Interviewer: The target is an HNH endonuclease from Corynebacterium.

Target sequence: MTIALPTSLRIDHLLPSLCPSEELNGIKLCDDGFGDSPASLQLSRTLSMSLVHGTGVEAKRVSQRAVDDMGLTVRQAWDTAALNLQRRALTQQGLRFFTRPAELGLSRKESGLEVRVHRCAVSSWLAHPQAFVILDNHLQRLSQALSITYLVPDAHTLYALFNVSPQRATELAYRAAELRPRHRPPLSLQPLVLANGFPLEV

Starting binder: MSASDFENVAGVELQLIPLNDDEYEFVIIFPRPDGSEAIFRYIVPASEILPPDDDDDDDDWTPTYFRFKPR

Predicted complex (target, then binder):
Amino acid sequence: MTIALPTSLRIDHLLPSLCPSEELNGIKLCDDGFGDSPASLQLSRTLSMSLVHGTGVEAKRVSQRAVDDMGLTVRQAWDTAALNLQRRALTQQGLRFFTRPAELGLSRKESGLEVRVHRCAVSSWLAHPQAFVILDNHLQRLSQALSITYLVPDAHTLYALFNVSPQRATELAYRAAELRPRHRPPLSLQPLVLANGFPLEV
Amino acid sequence: MSASDFENVAGVELQLIPLNDDEYEFVIIFPRPDGSEAIFRYIVPASEILPPDDDDDDDDWTPTYFRFKPR
């Protein structure tokens, strides 16, 4: 007899997740009660927000049943995930983000920064309005840019482009997708902007 | 937390306030268009607050900080 270990979600392991909408459609093919559906919010036909538990190879998408079992509303679970995300960046000096010139990552001359964080996918910072507004404000302070356009070719790659035209942003989005490592699933081919706390495809 | 808390936000403020030997209060302040503020407060164990990063794991990458404002 095999005894399955009790599997419980640890609330402090919840993280917000930005993902392709198509990735969430596969759940309909599983043992599907309502509770087995992912806890998610669709942003567009192609882009969605969801919740994950853990990072790396142990990361699991969080179901509606799992949220209910924790005694949380979906909103409370998302807000808890945003706090967990921020705690991974919290230092005595402030919230820490690692940056380098975007031109190094893109191999293209352009005004912008590539952003990296530790202990989570950097794209999680776009997957909750509290986190995204903080990140955008941080980058505004660093750049003094009038506008910032985000490229997120995969979960672990984030470019912030300063004062670029929509046409140029699209060109660089395809460049970023071209450079995506084969082992990383694609996330978005569309440039994104902050709109009321959420990523808006442009 | 309300969706309106994030409309037209300009200027986010962060604070880290010692409560006792083991805990800090992490405060996030979002100004609203009407002049009021949306304020979020969290208790964080001191052990979870990282020291400043002096170790550059990759020479191309620069640590930058969204700084706390003193209270």

Designer: Every structure and outcome here is predicted, with no input from binding measurements.

Interviewer: What happens on changing the binder's tyrosine 42 to phenylalanine, in its third strand?

Designer: The mutant underperforms in silico, so the starting design remains our baseline. Either ring rests against target Leu83, but only tyrosine has the hydroxyl that hydrogen-bonds to target Gln130. Losing that bond probably explains the decline.

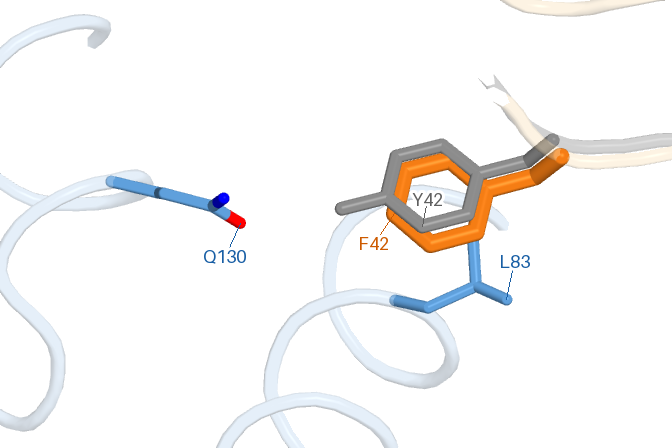
Tyrosine 42 to phenylalanine, with the old side chain gray, the new one orange, and target Leu83 and Gln130 blue. Throughout, dashed lines are the polar contacts of just the one model drawn; the text goes by what most predictions agree on, which may be fewer bonds.

Interviewer: And tryptophan 61 to tyrosine, in the loop before the binder's fourth strand?

Designer: The predicted effect is neutral, and tryptophan stays. It lies across the target's Phe98, Thr99, Arg100, Glu114, Val115 and Arg116. The smaller tyrosine loses Val115 but hydrogen-bonds to Arg100, Glu114 and Arg116, so polar bonds may make up for reduced surface.

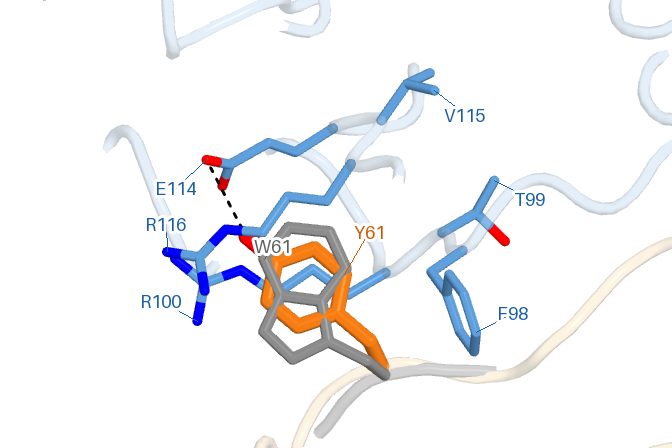
Tryptophan 61 to tyrosine, beside target Phe98 to Arg100 and Glu114 to Arg116.

Interviewer: What about valine 44 to glutamate in the third strand, with phenylalanine 68 to alanine in the binder's tail?

Designer: That is a far poorer predicted binder. Glutamate trades valine's hydrophobic contact with target Leu90 for a salt bridge to target Arg87. Alanine cannot replace the ring that covered the target's Leu90, Gln92, Gln93 and Gly94. Uncovering Leu90 may be costly, though I cannot divide the blame between the substitutions.

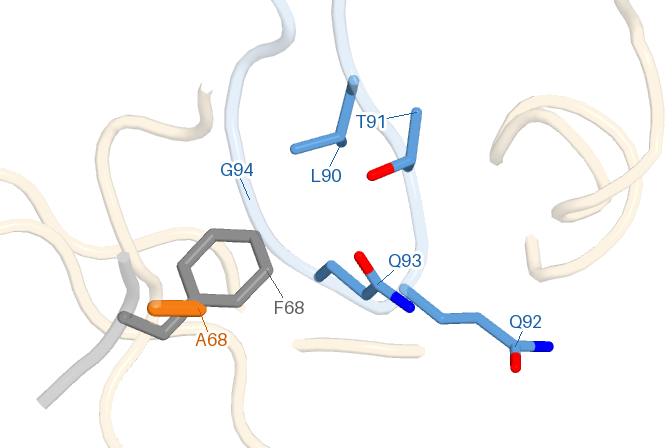
Phenylalanine 68 to alanine, with the target loop from Leu90 to Gly94.

Interviewer: Suppose we change phenylalanine 26 to leucine, in the second strand, and phenylalanine 68 to leucine?

Designer: The pair is expected to reduce affinity. Binder Phe26 sits against target Gln86, Leu90 and Leu95, whereas leucine only grazes Leu83, Gln86 and Leu90. At position 68, leucine retains target Gln93 and Gly94 but loses Leu90 and Gln92. Leucine is hydrophobic too, but seems to lack the reach of these rings.

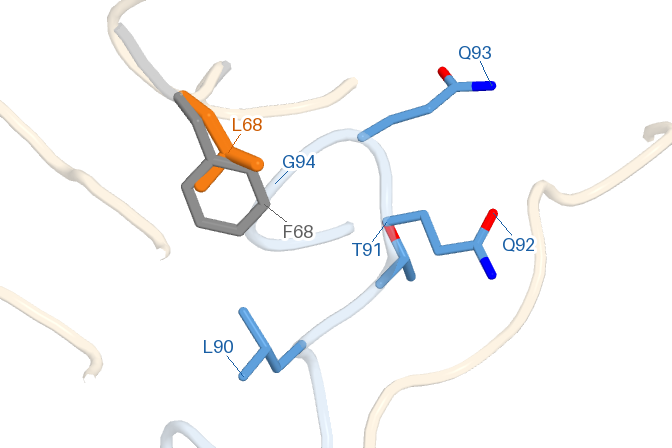
Phenylalanine 68 to leucine, alongside target residues Leu90 to Gly94.

Interviewer: How does leucine 16 to lysine fare, in the first strand?

Designer: Its predicted effect is negative. Leucine only brushes target Thr91, while lysine hydrogen-bonds to the backbone of target Gln92. That looks like a gain, so the contacts do not explain the result.

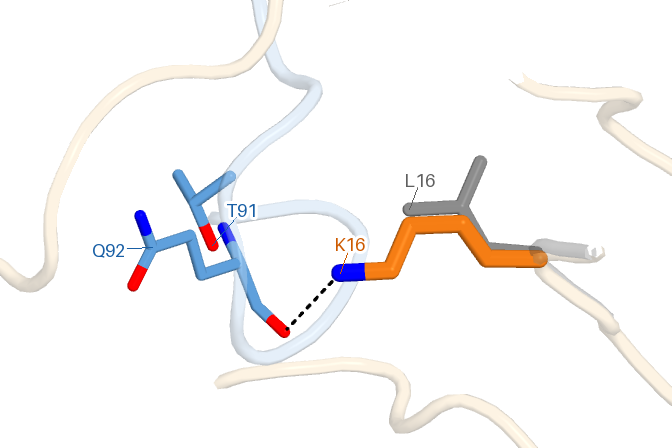
Leucine 16 to lysine, near target Thr91 and Gln92.

Interviewer: What of threonine 62 to glutamate with tyrosine 65 to phenylalanine, both in the fourth strand?

Designer: This mutant outperforms the start in silico and becomes the baseline, carrying both substitutions forward. Position 62 still pairs with target Thr99 through backbone atoms, and the ring at 65 still meets target Thr91, Gln93 and Arg96. Elsewhere, binder Met1 gains contact with target Gln130, and binder Val12 with target Val133 and Ile134. The unchanged local contacts offer no clear cause, and neither substitution can take the credit alone.

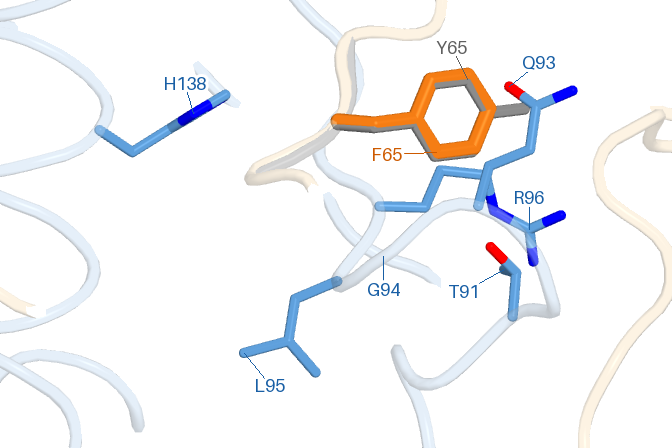
Tyrosine 65 to phenylalanine, among target residues including Thr91, Gln93 and Arg96.

Interviewer: On that baseline, what if we combine tyrosine 42 to phenylalanine with tryptophan 61 to tyrosine?

Designer: The combination underperforms in silico. The hydrogen bond to target Gln130 disappears, while position 61 again exchanges contact with target Val115 for polar bonds. Since that exchange was neutral earlier, I suspect position 42.

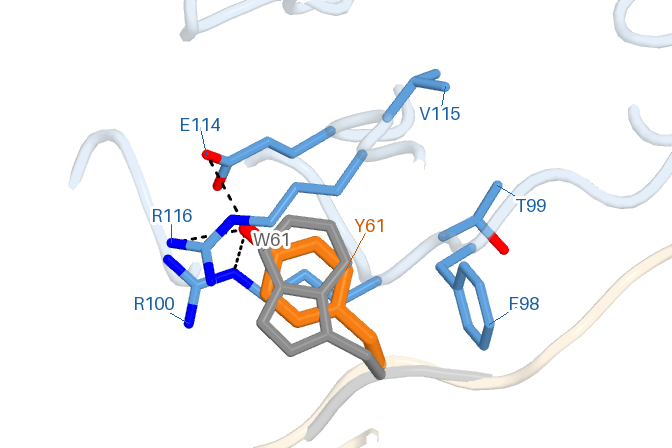
Tryptophan 61 to tyrosine, with target neighbors including Arg100, Glu114 and Val115.

Interviewer: And tyrosine 42 to phenylalanine alone, on the same baseline?

Designer: It too is a poorer predicted binder. Contact with target Leu83 survives, and the only interaction lost is the hydrogen bond to target Gln130. That strengthens the inference that the hydroxyl matters.

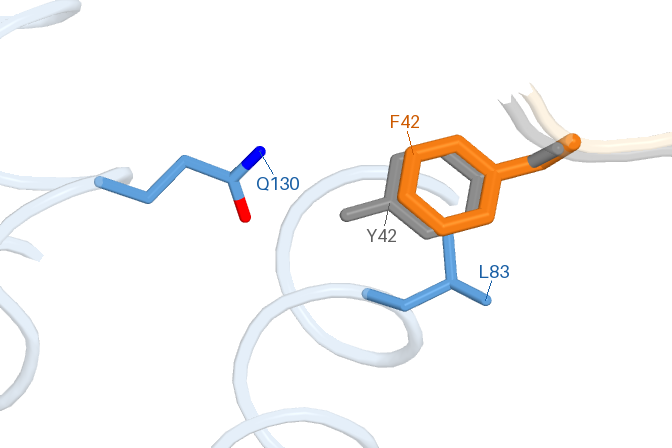
Tyrosine 42 to phenylalanine, next to target Leu83 and Gln130.

Interviewer: What does aspartate 58 to histidine do, in the binder's acidic loop?

Designer: Affinity is expected to stay about the same, and the baseline stands. Aspartate forms a salt bridge with target Arg116, while histidine finds no lasting partner. The bridge apparently adds little, as is common for charge pairs exposed to water.

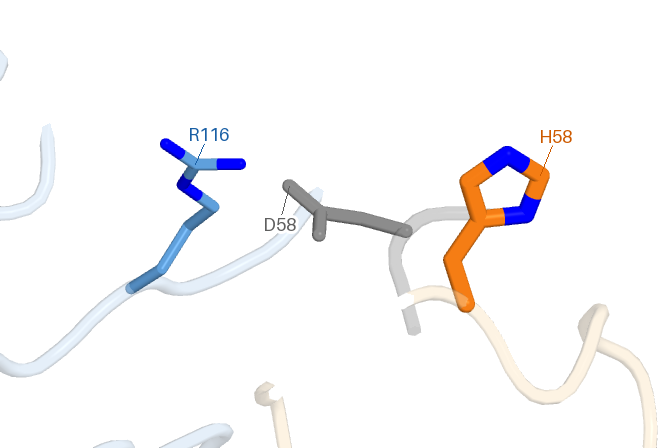
Aspartate 58 to histidine, shown with target Arg116.

Interviewer: How about tyrosine 42 to phenylalanine together with phenylalanine 68 to leucine?

Designer: The predicted effect is strongly negative. Besides the missing bond to target Gln130, position 68 lets go of target Leu90 and Gln92, and binder Met1 and Val12 shed contacts too. The drop exceeds that from changing position 42 alone, suggesting that the ring at 68 makes its own contribution.

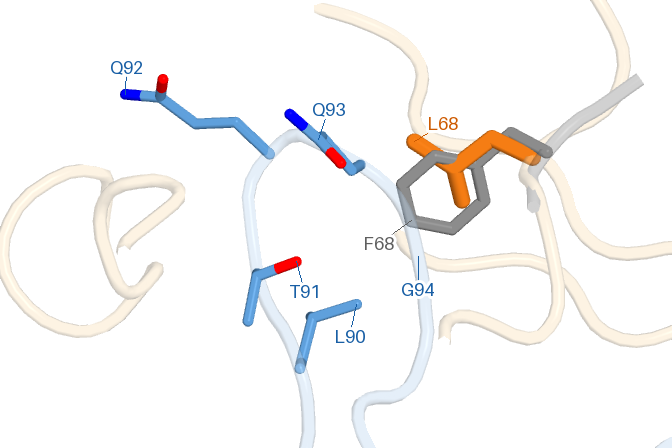
Phenylalanine 68 to leucine, facing the target's Leu90 to Gly94 loop.

Interviewer: And alanine 3 to leucine, near the binder's amino terminus, with tryptophan 61 to tyrosine?

Designer: That mutant roughly matches the baseline in silico, so neither substitution is kept. Alanine had no stable contact, whereas leucine reaches target Phe198, and tyrosine makes its usual trade at 61. An extra hydrophobic contact from a terminal loop seems to bring little here.

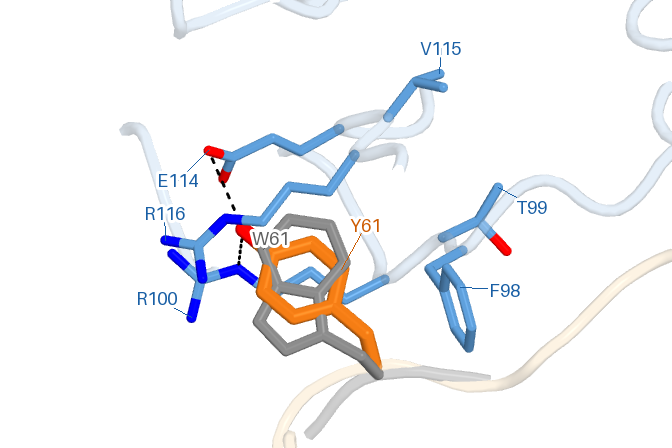
Tryptophan 61 to tyrosine, by target residues including Phe98, Arg100 and Arg116.

Interviewer: What follows from phenylalanine 26 to tyrosine?

Designer: It is expected to enhance affinity, and it joins the baseline. The ring keeps target Gln86 and Leu90, exchanges Leu95 for Leu83, and now hydrogen-bonds to Gln86. Tyrosine plausibly suits this mixed surface by offering a ring to the leucines and a hydroxyl to the glutamine. The gain comes despite binder Ile49 losing target Leu90, and binder Asp54 losing a salt bridge to target Arg96.

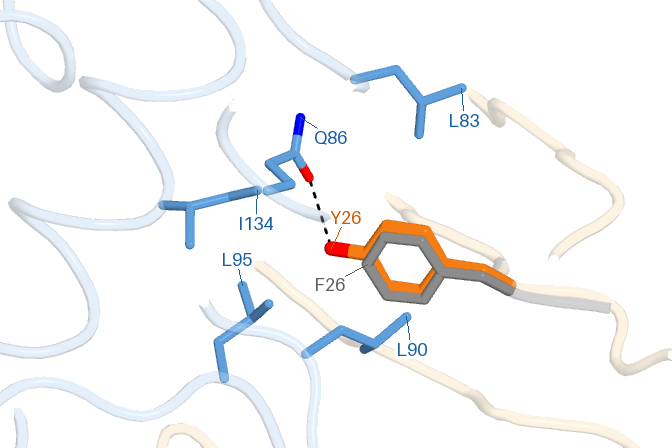
Phenylalanine 26 to tyrosine, amid target Leu83, Gln86, Leu90, Leu95 and Ile134.

Interviewer: With binder Tyr26 in place, how does tryptophan 61 to tyrosine compare?

Designer: It is a comparable predicted binder, so tryptophan remains. Tyrosine again gives up target Val115 and bonds to Arg100, Glu114 and Arg116, while binder Asp58 picks up a salt bridge to that last arginine. This patch appears to accept either aromatic residue.

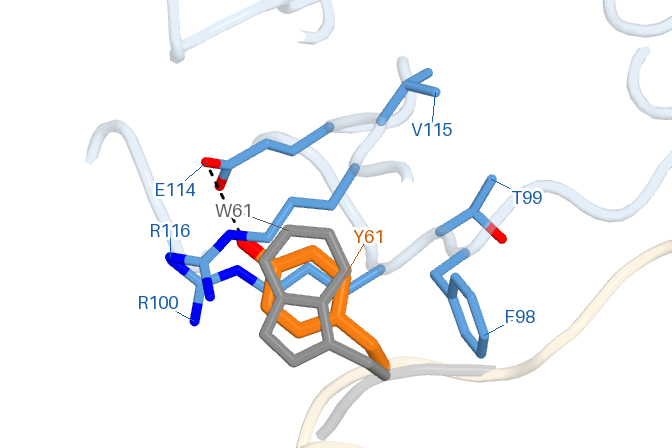
Tryptophan 61 to tyrosine, against the target strands bearing Arg100, Glu114 and Arg116.

Interviewer: What about tyrosine 26 to leucine along with tryptophan 61 to tyrosine?

Designer: Together they underperform in silico. Leucine only skims target Leu83, Gln86 and Leu90 and cannot supply the hydrogen bond to Gln86. Position 61 behaves as before, and its substitution alone was neutral on this baseline, which points to the loss of binder Tyr26.

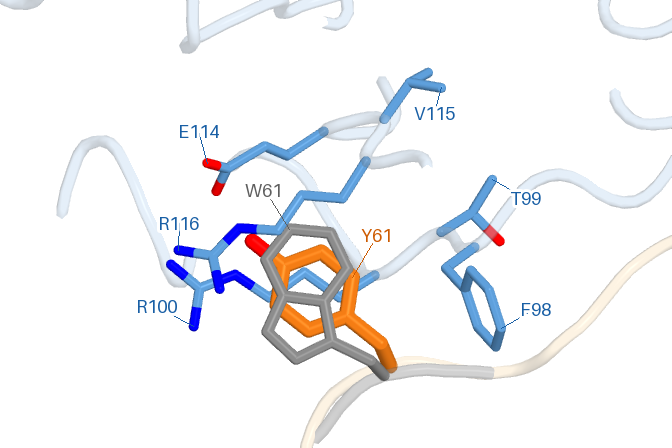
Tryptophan 61 to tyrosine, with nearby target residues including Phe98, Thr99 and Glu114.

Interviewer: And aspartate 57 to glutamate, back in the acidic loop?

Designer: The predicted effect is negligible, and aspartate stays. It has no steady partner, and the longer glutamate makes only glancing contact with target His118. The same charge with a little more reach seems to change little.

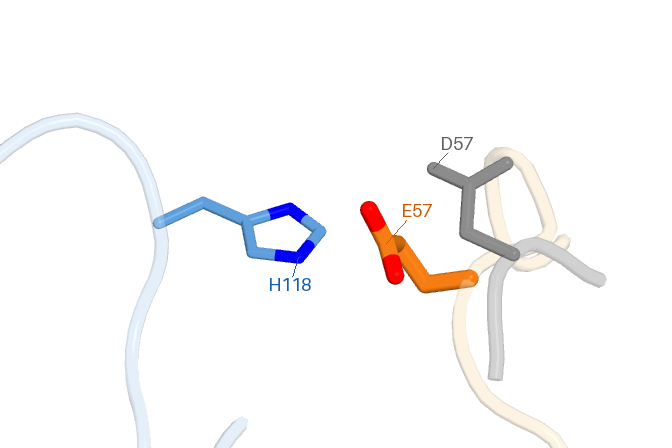
Aspartate 57 to glutamate, near target His118.

Interviewer: What happens with phenylalanine 6 to asparagine and valine 12 to leucine, in the binder's opening loop?

Designer: They are expected to reduce affinity and are not kept. The small, polar asparagine loses the ring's contacts with target Pro129 and Gln130, and binder Met1 slips away from target Arg75, Asp79 and His128. Leucine preserves valine's contacts with target Val133, Ile134 and Asn137, and its backbone still bonds to Arg141. The contact losses lie around position 6, but no mutant separates the two substitutions.

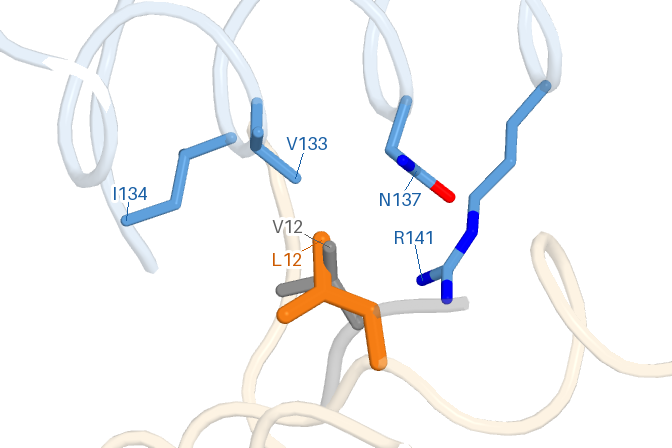
Valine 12 to leucine, beside target Val133, Ile134, Asn137 and Arg141.

Interviewer: Which design is best overall?

Designer: The one combining phenylalanine 26 to tyrosine, threonine 62 to glutamate and tyrosine 65 to phenylalanine. It is a better predicted binder than the start, and its interface is modelled with confidence.

Final sequence: MSASDFENVAGVELQLIPLNDDEYEYVIIFPRPDGSEAIFRYIVPASEILPPDDDDDDDDWEPTFFRFKPR

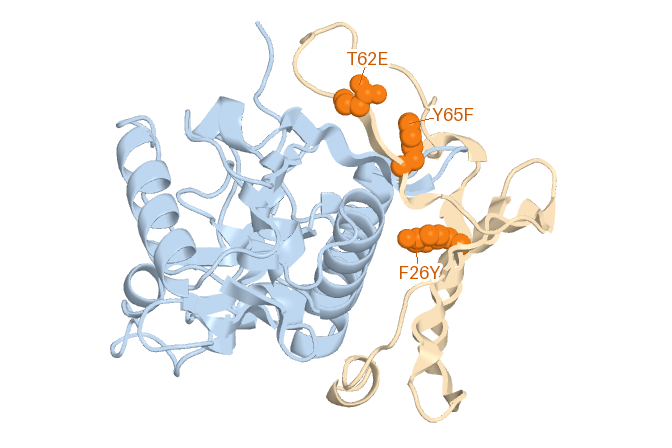
The whole final complex, with the target pale blue, the binder pale orange, and side chains that differ from the start as orange spheres.

Interviewer: So what does this target want from a binder?

Designer: The predictions favor aromatic side chains around the target's Leu83 and Leu90, with hydroxyls where a glutamine is within reach. That means binder Tyr26 for target Gln86, binder Tyr42 for target Gln130, and binder Phe68 over the target's Leu90 to Gly94 loop. In the model, binder Glu62, Thr64 and Phe66 also pair backbone to backbone with target Thr99, Phe97 and Leu95. Glutamate at 62 and phenylalanine at 65 are favored as a pair. Position 61 takes tryptophan or tyrosine, and positions 3, 57 and 58 tolerate the changes tried.

The predictions argue against removing the hydroxyl at 42, shrinking the rings at 26 or 68, or placing lysine at 16. They also favor keeping binder Phe6, Val12 and Val44, though that evidence comes only from paired substitutions.